Substitutions in an antibody Fv modelled against an EthD family reductase

The target is an EthD family reductase from Catalinimonas, possibly one domain of it: MSKVVFIIFRKAGFSHEDCIAELRSDRHISIVSKVKGLNKEILNDVKPNANPNAPDAIGELWFDHDEAMTLAMSSPEMVAANEDASTFLDMEKTYAVMVDEYDNMG

The starting Fv, numbered sequentially along its heavy (H:) and light (L:) chains, is: VH: QVQLQETGGGLVQPGGSMKISCVTSGFSLDYALLSWVRQSPGKGLEWVAEIVIMGDDDTTYYAPSVKGRFTVSRDDSQNMVYLQMNNLRAEDTGIYYCAQLDLDPVALHYWGQGTTVTVSS VL: DIVLTQTPLTLPVSPGQRATISCRASQSLKVFGFTNFNWYQQKPGQPPKLLVHAVSNLASGVPARFSGSGSGTDFTLTIHPVEPEDFATYYCQQFRSTPWTFGGGTKLEIK

This is the structural model for those sequences.
Amino acid sequence: MSKVVFIIFRKAGFSHEDCIAELRSDRHISIVSKVKGLNKEILNDVKPNANPNAPDAIGELWFDHDEAMTLAMSSPEMVAANEDASTFLDMEKTYAVMVDEYDNMG
Amino acid sequence: QVQLQETGGGLVQPGGSMKISCVTSGFSLDYALLSWVRQSPGKGLEWVAEIVIMGDDDTTYYAPSVKGRFTVSRDDSQNMVYLQMNNLRAEDTGIYYCAQLDLDPVALHYWGQGTTVTVSS
Amino acid sequence: DIVLTQTPLTLPVSPGQRATISCRASQSLKVFGFTNFNWYQQKPGQPPKLLVHAVSNLASGVPARFSGSGSGTDFTLTIHPVEPEDFATYYCQQFRSTPWTFGGGTKLEIK
Repeated sequence: MSKVVFIIFRKAGFSHEDCIAELRSDRHISIVSKVKGLNKEILNDVKPNANPNAPDAIGELWFDHDEAMTLAMSSPEMVAANEDASTFLDMEKTYAVMVDEYDNMG
Repeated sequence: QVQLQETGGGLVQPGGSMKISCVTSGFSLDYALLSWVRQSPGKGLEWVAEIVIMGDDDTTYYAPSVKGRFTVSRDDSQNMVYLQMNNLRAEDTGIYYCAQLDLDPVALHYWGQGTTVTVSS
Repeated sequence: DIVLTQTPLTLPVSPGQRATISCRASQSLKVFGFTNFNWYQQKPGQPPKLLVHAVSNLASGVPARFSGSGSGTDFTLTIHPVEPEDFATYYCQQFRSTPWTFGGGTKLEIK
């Protein structure tokens, strides 16, 4: 299993709660679900904290393996998902990383 | 070593049809992105179509200028990607390149030598 | 469609000089910390060859005299010093949204 991790910041003029509502909306979810090879999407709603640099959310898109993940991220369906996200996310501060996962307890 | 070779170009009359091929080697078509890019003196480089292959799940995409007239397909057993071109117009004339996106950089890293399609009476 | 505007269309330089080629996008190409913006070199009778990917990363085998820079909408390819084998046409390309588009090209010519 491979994943892309998104560090998500809300667009100016949106509250944290509004941003989470957009991410969880049927509109946004239906667009993201069209991304080929997607196994699951996880949204982590970041709890209130004093860190002024904290994101609003951490998103995860999961794929079977690296090739599926990279092809999906280059696809027009992902482009459509990014265009929708741009209406409620700060596209300058929000960023994504592909990660290797190590389970140090498993 | 990734290799791409286009074949099947030639002269065709307006309104005609032509199928060109891209012979692939040095990578698997099981998980790949291949683009057709054409080049003409008047328009330069123009992305035409692509196929995103995820196992048995193929998704194809087309530039507005060719949508509805061109179809991309593949044959894994022969390592071939095809571009079927119907209802050809003079503005479709050009050199057609098959190019493969390199996933680790996101760019058209590997290009064939091209095949020339001429749409003229 | 994202339009890429290259300037100049033709750039005469002498070997040993600095060449600067510009590409401007009609909208920002940055998406989630990535800017999928590439430069290609093409010599007559040959296919395009990848030169720079992700704004500033040189493709394998590309000499260090090539460099890419820029952000958002404004991008630059610099060649210093220009060598005789660098006289070619250079294209920028975006991979941000379909249709994927190329700039119109800049022909680097011997002065």

Every structure and outcome here is a computed prediction, and none has been tested by experiment.

We begin with the mutant H:T59I/L:G33V. H:T59, in CDR-H2, grazes the target's K36 and E77, while L:G33, in CDR-L1, brushes its T94 and Y95. Taken as a pair, the substitutions appear to strongly disfavor predicted binding, so the parent sequence stays. The mutant has no reliable pose. Valine may crowd a spot that suits glycine, but we cannot separate the two effects.

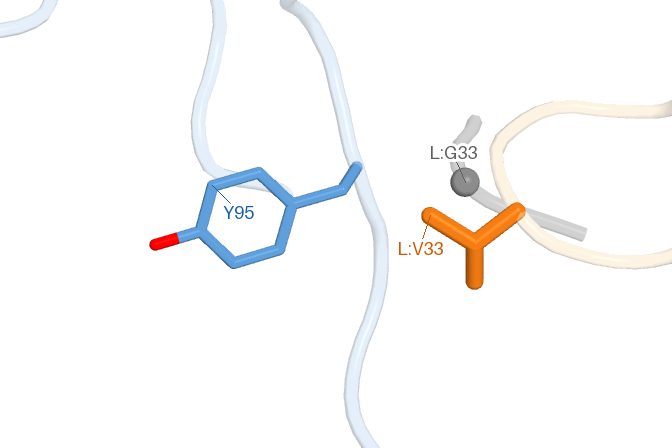
L:G33V beside target Y95, with the old side chain in gray, the new one in orange and target residues in blue. Each close-up shows one of several predicted models, with close polar atoms joined by dashes; some don't hold up in repeat predictions, and the text doesn't count them.

Next is L:F32Y/L:R96Y. L:F32 rests against target F6, N82, L89, M91, T94 and Y95, with a backbone hydrogen bond to A96. L:R96, in CDR-L3, forms a salt bridge with E83. What this mutant does to predicted binding is improve it, and it becomes the parent sequence. L:Y32 keeps most of the packing and hydrogen-bonds to N82, though the L89 contact and backbone bond drop out. L:Y96 gives up the salt bridge and only skims V79. A ring with a polar tip plausibly suits the mixed surface around L:32, but either substitution could be responsible.

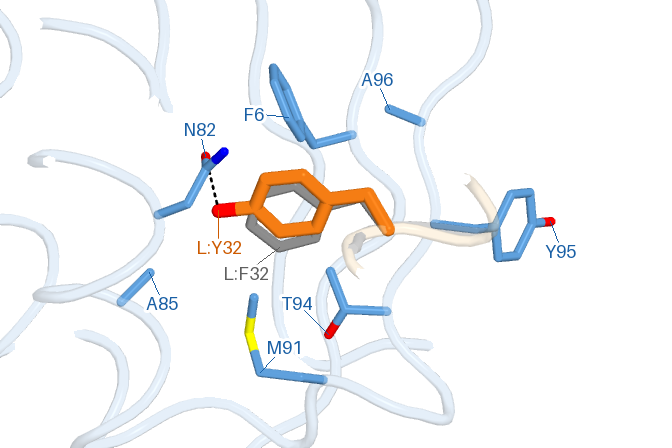
L:F32Y among target F6, N82, M91, T94, Y95 and A96.

L:V31R replaces a CDR-L1 valine that sits against target N82. Swapped into the parent sequence, it severely impairs modelled binding and is dropped. No dependable pose emerges. Perhaps a long, charged side chain cannot fit where the compact valine lies, right next to L:Y32.

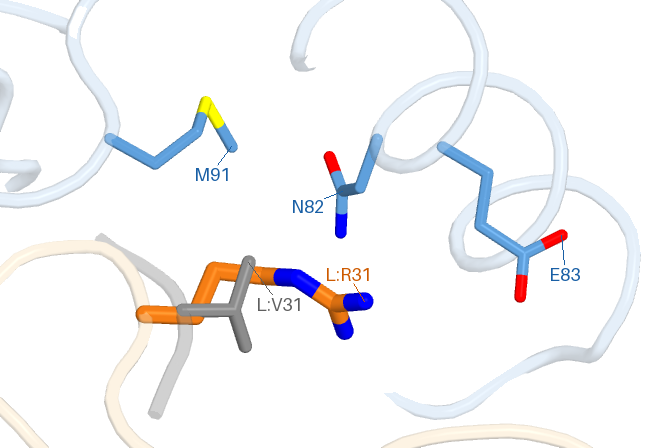
L:V31R near target N82, E83 and M91.

H:L33V shortens a CDR-H1 leucine that lightly touches target L71 and S74. Taken on its own, it appears to disfavor predicted binding, and we keep the leucine. The model cannot place this mutant with confidence. Such light contacts explain little, though valine's branching near the backbone might disturb the loop.

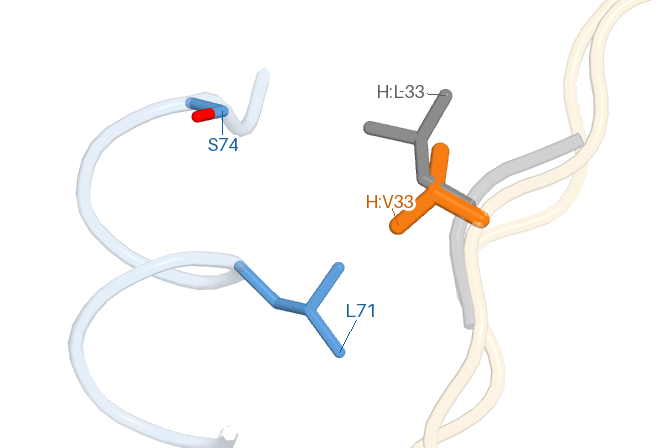
H:L33V near target L71 and S74, with the mutant laid onto the earlier design's pose.

H:T59S removes a methyl group from the threonine that grazes target K36 and E77. What it does to computed binding is essentially nothing, so the parent sequence stands. The serine hydrogen-bonds to K36, and L:Y32 picks up packing on A96. A bond to a flexible surface lysine may be worth little, since water serves both partners about as well.

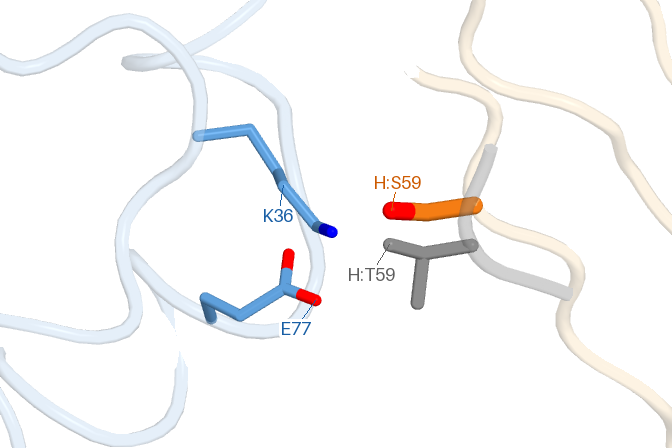
H:T59S beside target K36 and E77.

In H:L103Y/L:K30I, the old CDR-H3 leucine lies against target E67, and the old CDR-L1 lysine makes a salt bridge with E92. Swapped in together, the substitutions do not appreciably alter predicted binding, and neither is kept. The tyrosine finds no lasting contact, while the isoleucine leans on E92. Either the old contacts matter little here, or the two effects cancel.

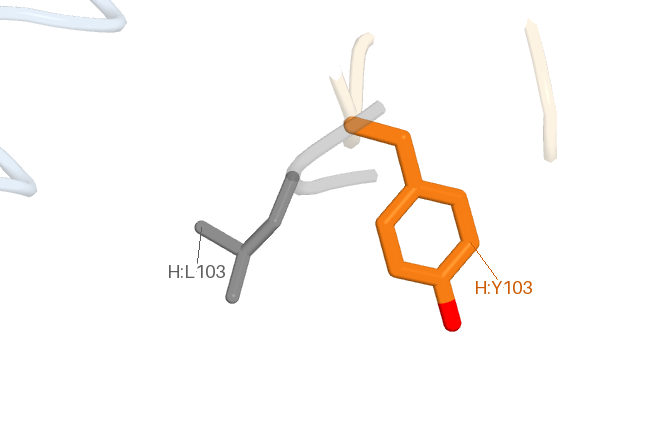
H:L103Y, with the old binder laid onto the new pose and no target residue close enough to draw.

H:Y31L changes a CDR-H1 tyrosine that covers target H65, E67, A68 and L71. Taken on its own, it appears neutral for modelled binding, and the tyrosine stays. Leucine loses H65 but holds the rest. Elsewhere, H:L33 settles on L71, H:E50 meets P76, and L:Y32 regains the backbone bond to A96. This stretch of helix seems content with hydrophobic bulk, aromatic or not.

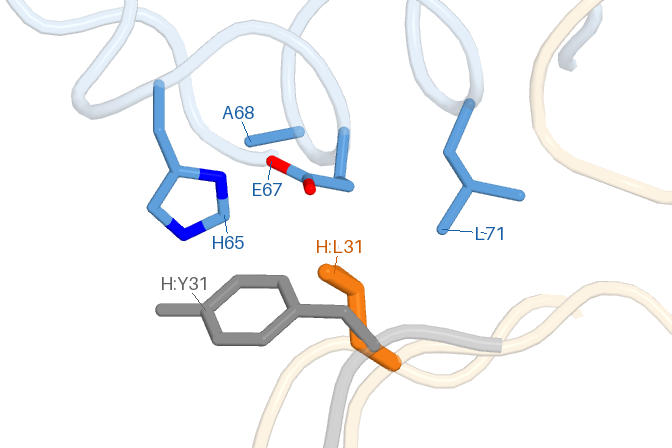
H:Y31L against target H65, E67, A68 and L71.

L:Y32A removes the ring that packs against target F6, N82, M91, T94 and Y95, along with the hydroxyl that bonds to N82. What this does to predicted binding is reduce it sharply, and the mutant is discarded. It has no trustworthy pose. Alanine cannot fill the same space, which suggests that the ring anchors the interface.

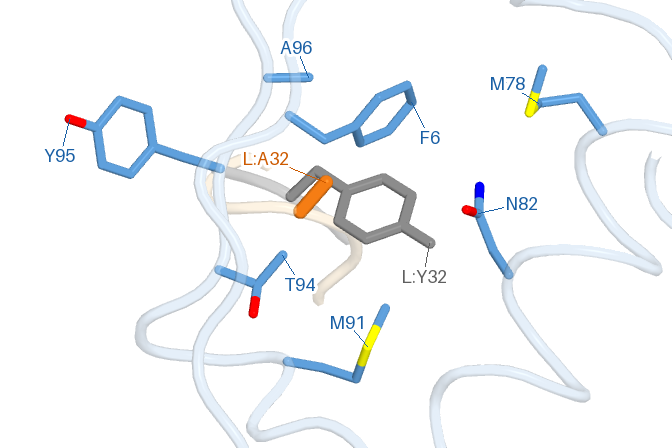
L:Y32A among target F6, M78, N82, M91, T94, Y95 and A96.

H:H109A trims a CDR-H3 histidine that has no stable contact with the target. Swapped into the parent sequence, it boosts computed binding and is carried forward. The alanine makes no steady contact either, but L:Y32 now has both packing and the backbone bond with target A96, and L:F34 also packs there. The effect is presumably indirect, perhaps through how the loops sit together.

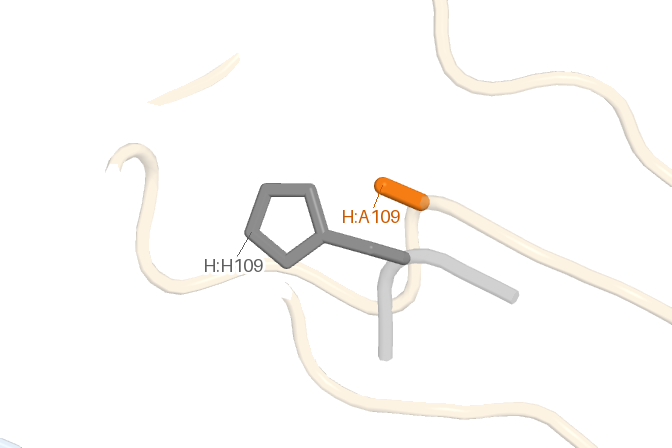
H:H109A, with no target residue close enough to draw.

Now consider H:L103I/L:Y96D. In the current parent sequence, H:L103 lies across target E67, T70 and L71, and L:Y96 just reaches V79. Taken together, the substitutions appear to disfavor predicted binding, so both are left behind. Isoleucine retains E67 and T70 but loses L71, and aspartate makes no lasting contact. Lost hydrophobic contact could be the cause, as could a negative charge near target E83, but the pair does not tell us which.

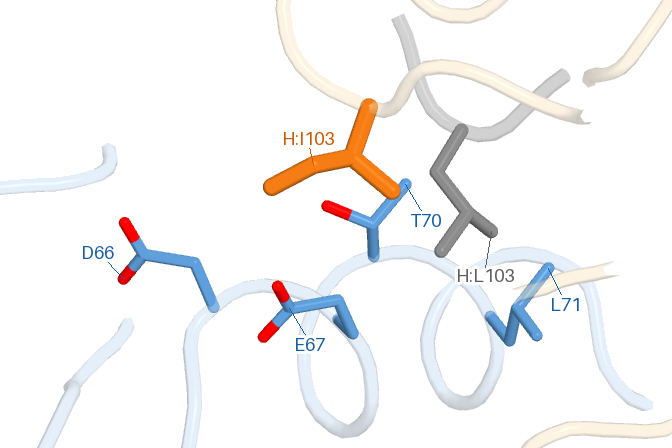
H:L103I beside target D66, E67, T70 and L71.

L:F95N replaces a CDR-L3 phenylalanine that has no persistent target contact. What it does to modelled binding is improve it, giving us a new parent sequence. The asparagine also stays off the target, yet H:L33 now packs against L71, H:V106 against T70, and L:S97 against V79. Removing a bulky ring may let the neighboring loops settle closer.

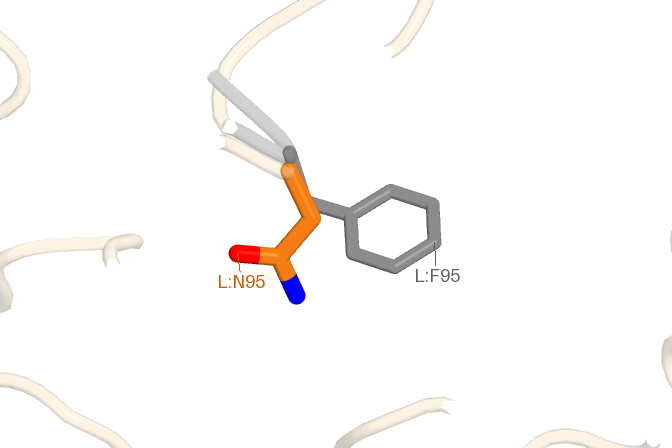
L:F95N, with no target residue near enough to be shown.

L:T98N alters a CDR-L3 threonine that only brushes target P76. Swapped into the parent sequence, it boosts predicted binding, and we keep it. The asparagine packs against P76. L:Y96 takes over the V79 contact from L:S97 and also hydrogen-bonds to N82. The gain may therefore come as much from repositioning the loop as from the new side chain.

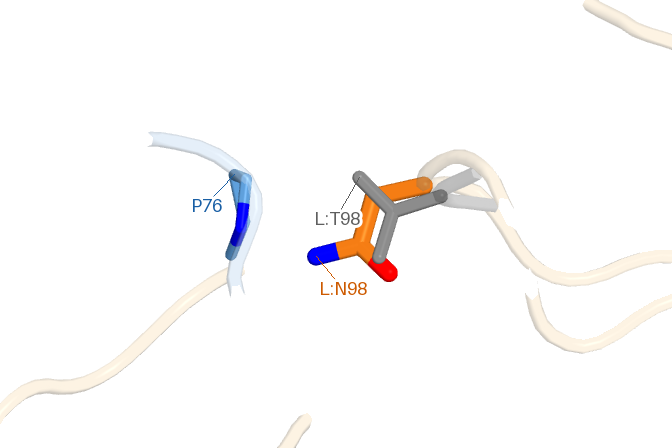
L:T98N next to target P76.

L:Y96R restores the original arginine in place of the tyrosine that now packs on target V79 and bonds to N82. Taken on its own, it appears to disfavor computed binding, so the tyrosine remains. Arginine merely grazes V79 and does not recover its salt bridge with E83, and L:F34 loses contact with A96. Here we have the position in isolation: in this background, a ring with a hydroxyl seems to suit that helix better than a flexible charge.

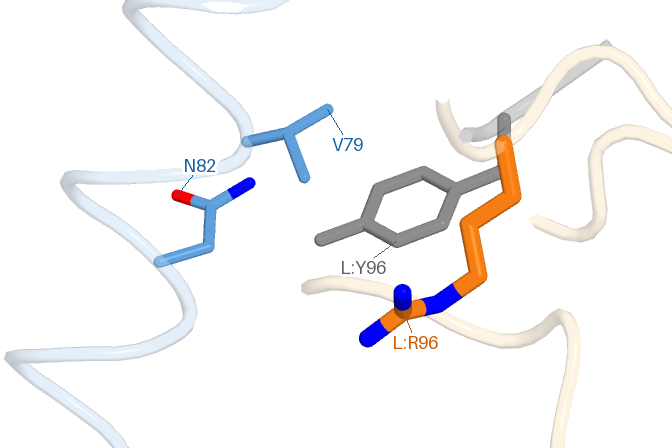
L:Y96R beside target V79 and N82.

H:A32S adds a hydroxyl to a CDR-H1 alanine at the fringe of target L71. What it does to predicted binding is next to nothing, and the parent sequence is unchanged. Serine touches L71 just as lightly, so the hydroxyl apparently neither helps nor obstructs.

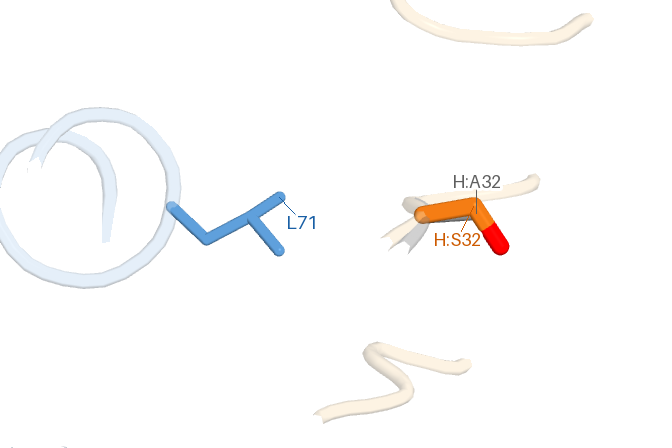
H:A32S near target L71.

L:F34G deletes a CDR-L1 ring that lies on the target strand at A96 and M98. Swapped into the parent sequence, it badly impairs modelled binding and is not retained. Glycine has no steady contact, and L:Y96 loses both V79 and N82, although L:K30 gains packing on E92. The phenylalanine probably covers a hydrophobic patch while steadying nearby loops, and glycine's flexibility may add to the cost.

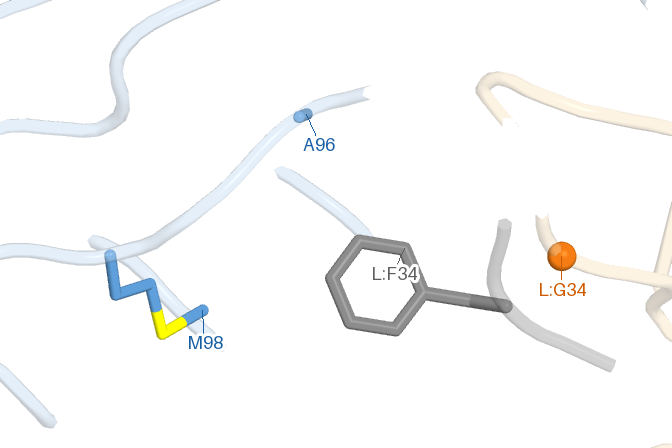
L:F34G beside target A96 and M98.

H:P105I replaces a CDR-H3 proline with no consistent target contact. Taken on its own, it appears to favor predicted binding, and it joins the parent sequence. Isoleucine makes no steady contact either, and H:V106 loses its packing on T70. The contacts do not explain this result, though removing proline could relax the loop's backbone.

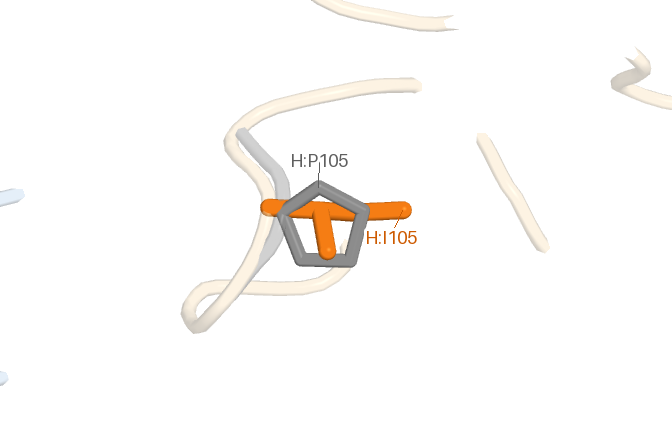
H:P105I, with no target residue close enough to draw.

H:A32I puts a larger, branched side chain in place of the alanine that skims target L71. What it does to computed binding is essentially nothing, so we keep alanine. Isoleucine still only grazes L71. Together with the serine result, this suggests that the side chain points largely away from the interface.

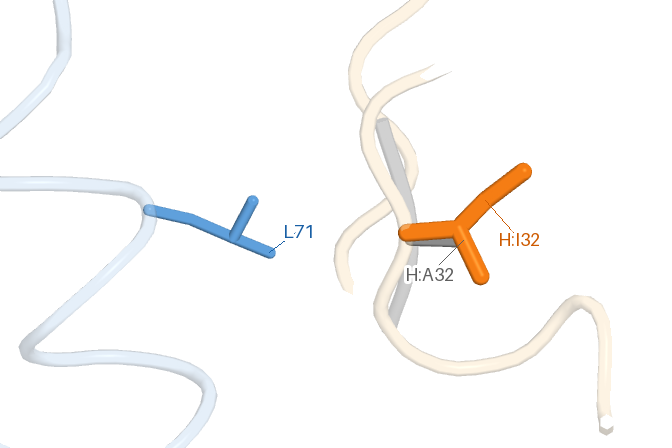
H:A32I near target L71.

The best design overall carries H:P105I/H:H109A/L:F32Y/L:F95N/L:R96Y/L:T98N. Its predicted binding is far better than that of the starting Fv, and its interface is modelled with confidence.

Its sequence is: VH: QVQLQETGGGLVQPGGSMKISCVTSGFSLDYALLSWVRQSPGKGLEWVAEIVIMGDDDTTYYAPSVKGRFTVSRDDSQNMVYLQMNNLRAEDTGIYYCAQLDLDIVALAYWGQGTTVTVSS VL: DIVLTQTPLTLPVSPGQRATISCRASQSLKVYGFTNFNWYQQKPGQPPKLLVHAVSNLASGVPARFSGSGSGTDFTLTIHPVEPEDFATYYCQQNYSNPWTFGGGTKLEIK

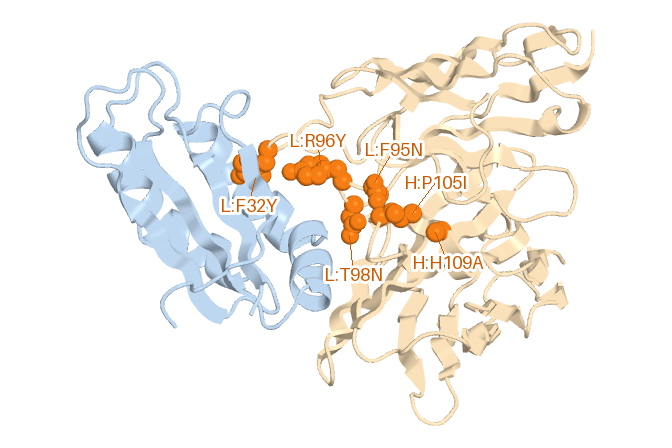
The final complex, with the target in pale blue, the binder in pale orange and the side chains that differ from the start as orange spheres.

So what does this target want? Above all, the predictions favor aromatic side chains on the light chain. L:Y32 fills the site around target F6, M91, T94 and Y95, bonding to N82 and, through its backbone, to A96. L:F34 covers A96 and M98, while L:Y96 lies on V79 and also bonds to N82. Beside them, a compact valine at L:31 fares much better than arginine.

On the heavy chain, the models place H:Y31, H:V52, H:M54 and H:L103 around target L71, with the framework residue H:Y61 against P76 and hydrogen-bonded to E77. Hydrophobic bulk appears to suit the L71 helix, and leucine serves about as well as tyrosine at H:31. H:32 accepts alanine, serine or isoleucine, and H:59 threonine or serine. The predictions also favor isoleucine at H:105, alanine at H:109 and asparagine at L:95 and L:98, although none of these holds a firm target contact in the final model, so their role may be to shape the loops.

The predictions argue against stripping the ring from L:32 or L:34, placing arginine at L:31 or L:96, and shortening H:L33 to valine. They also disfavor H:T59I/L:G33V and H:L103I/L:Y96D, where the responsible substitution remains unknown.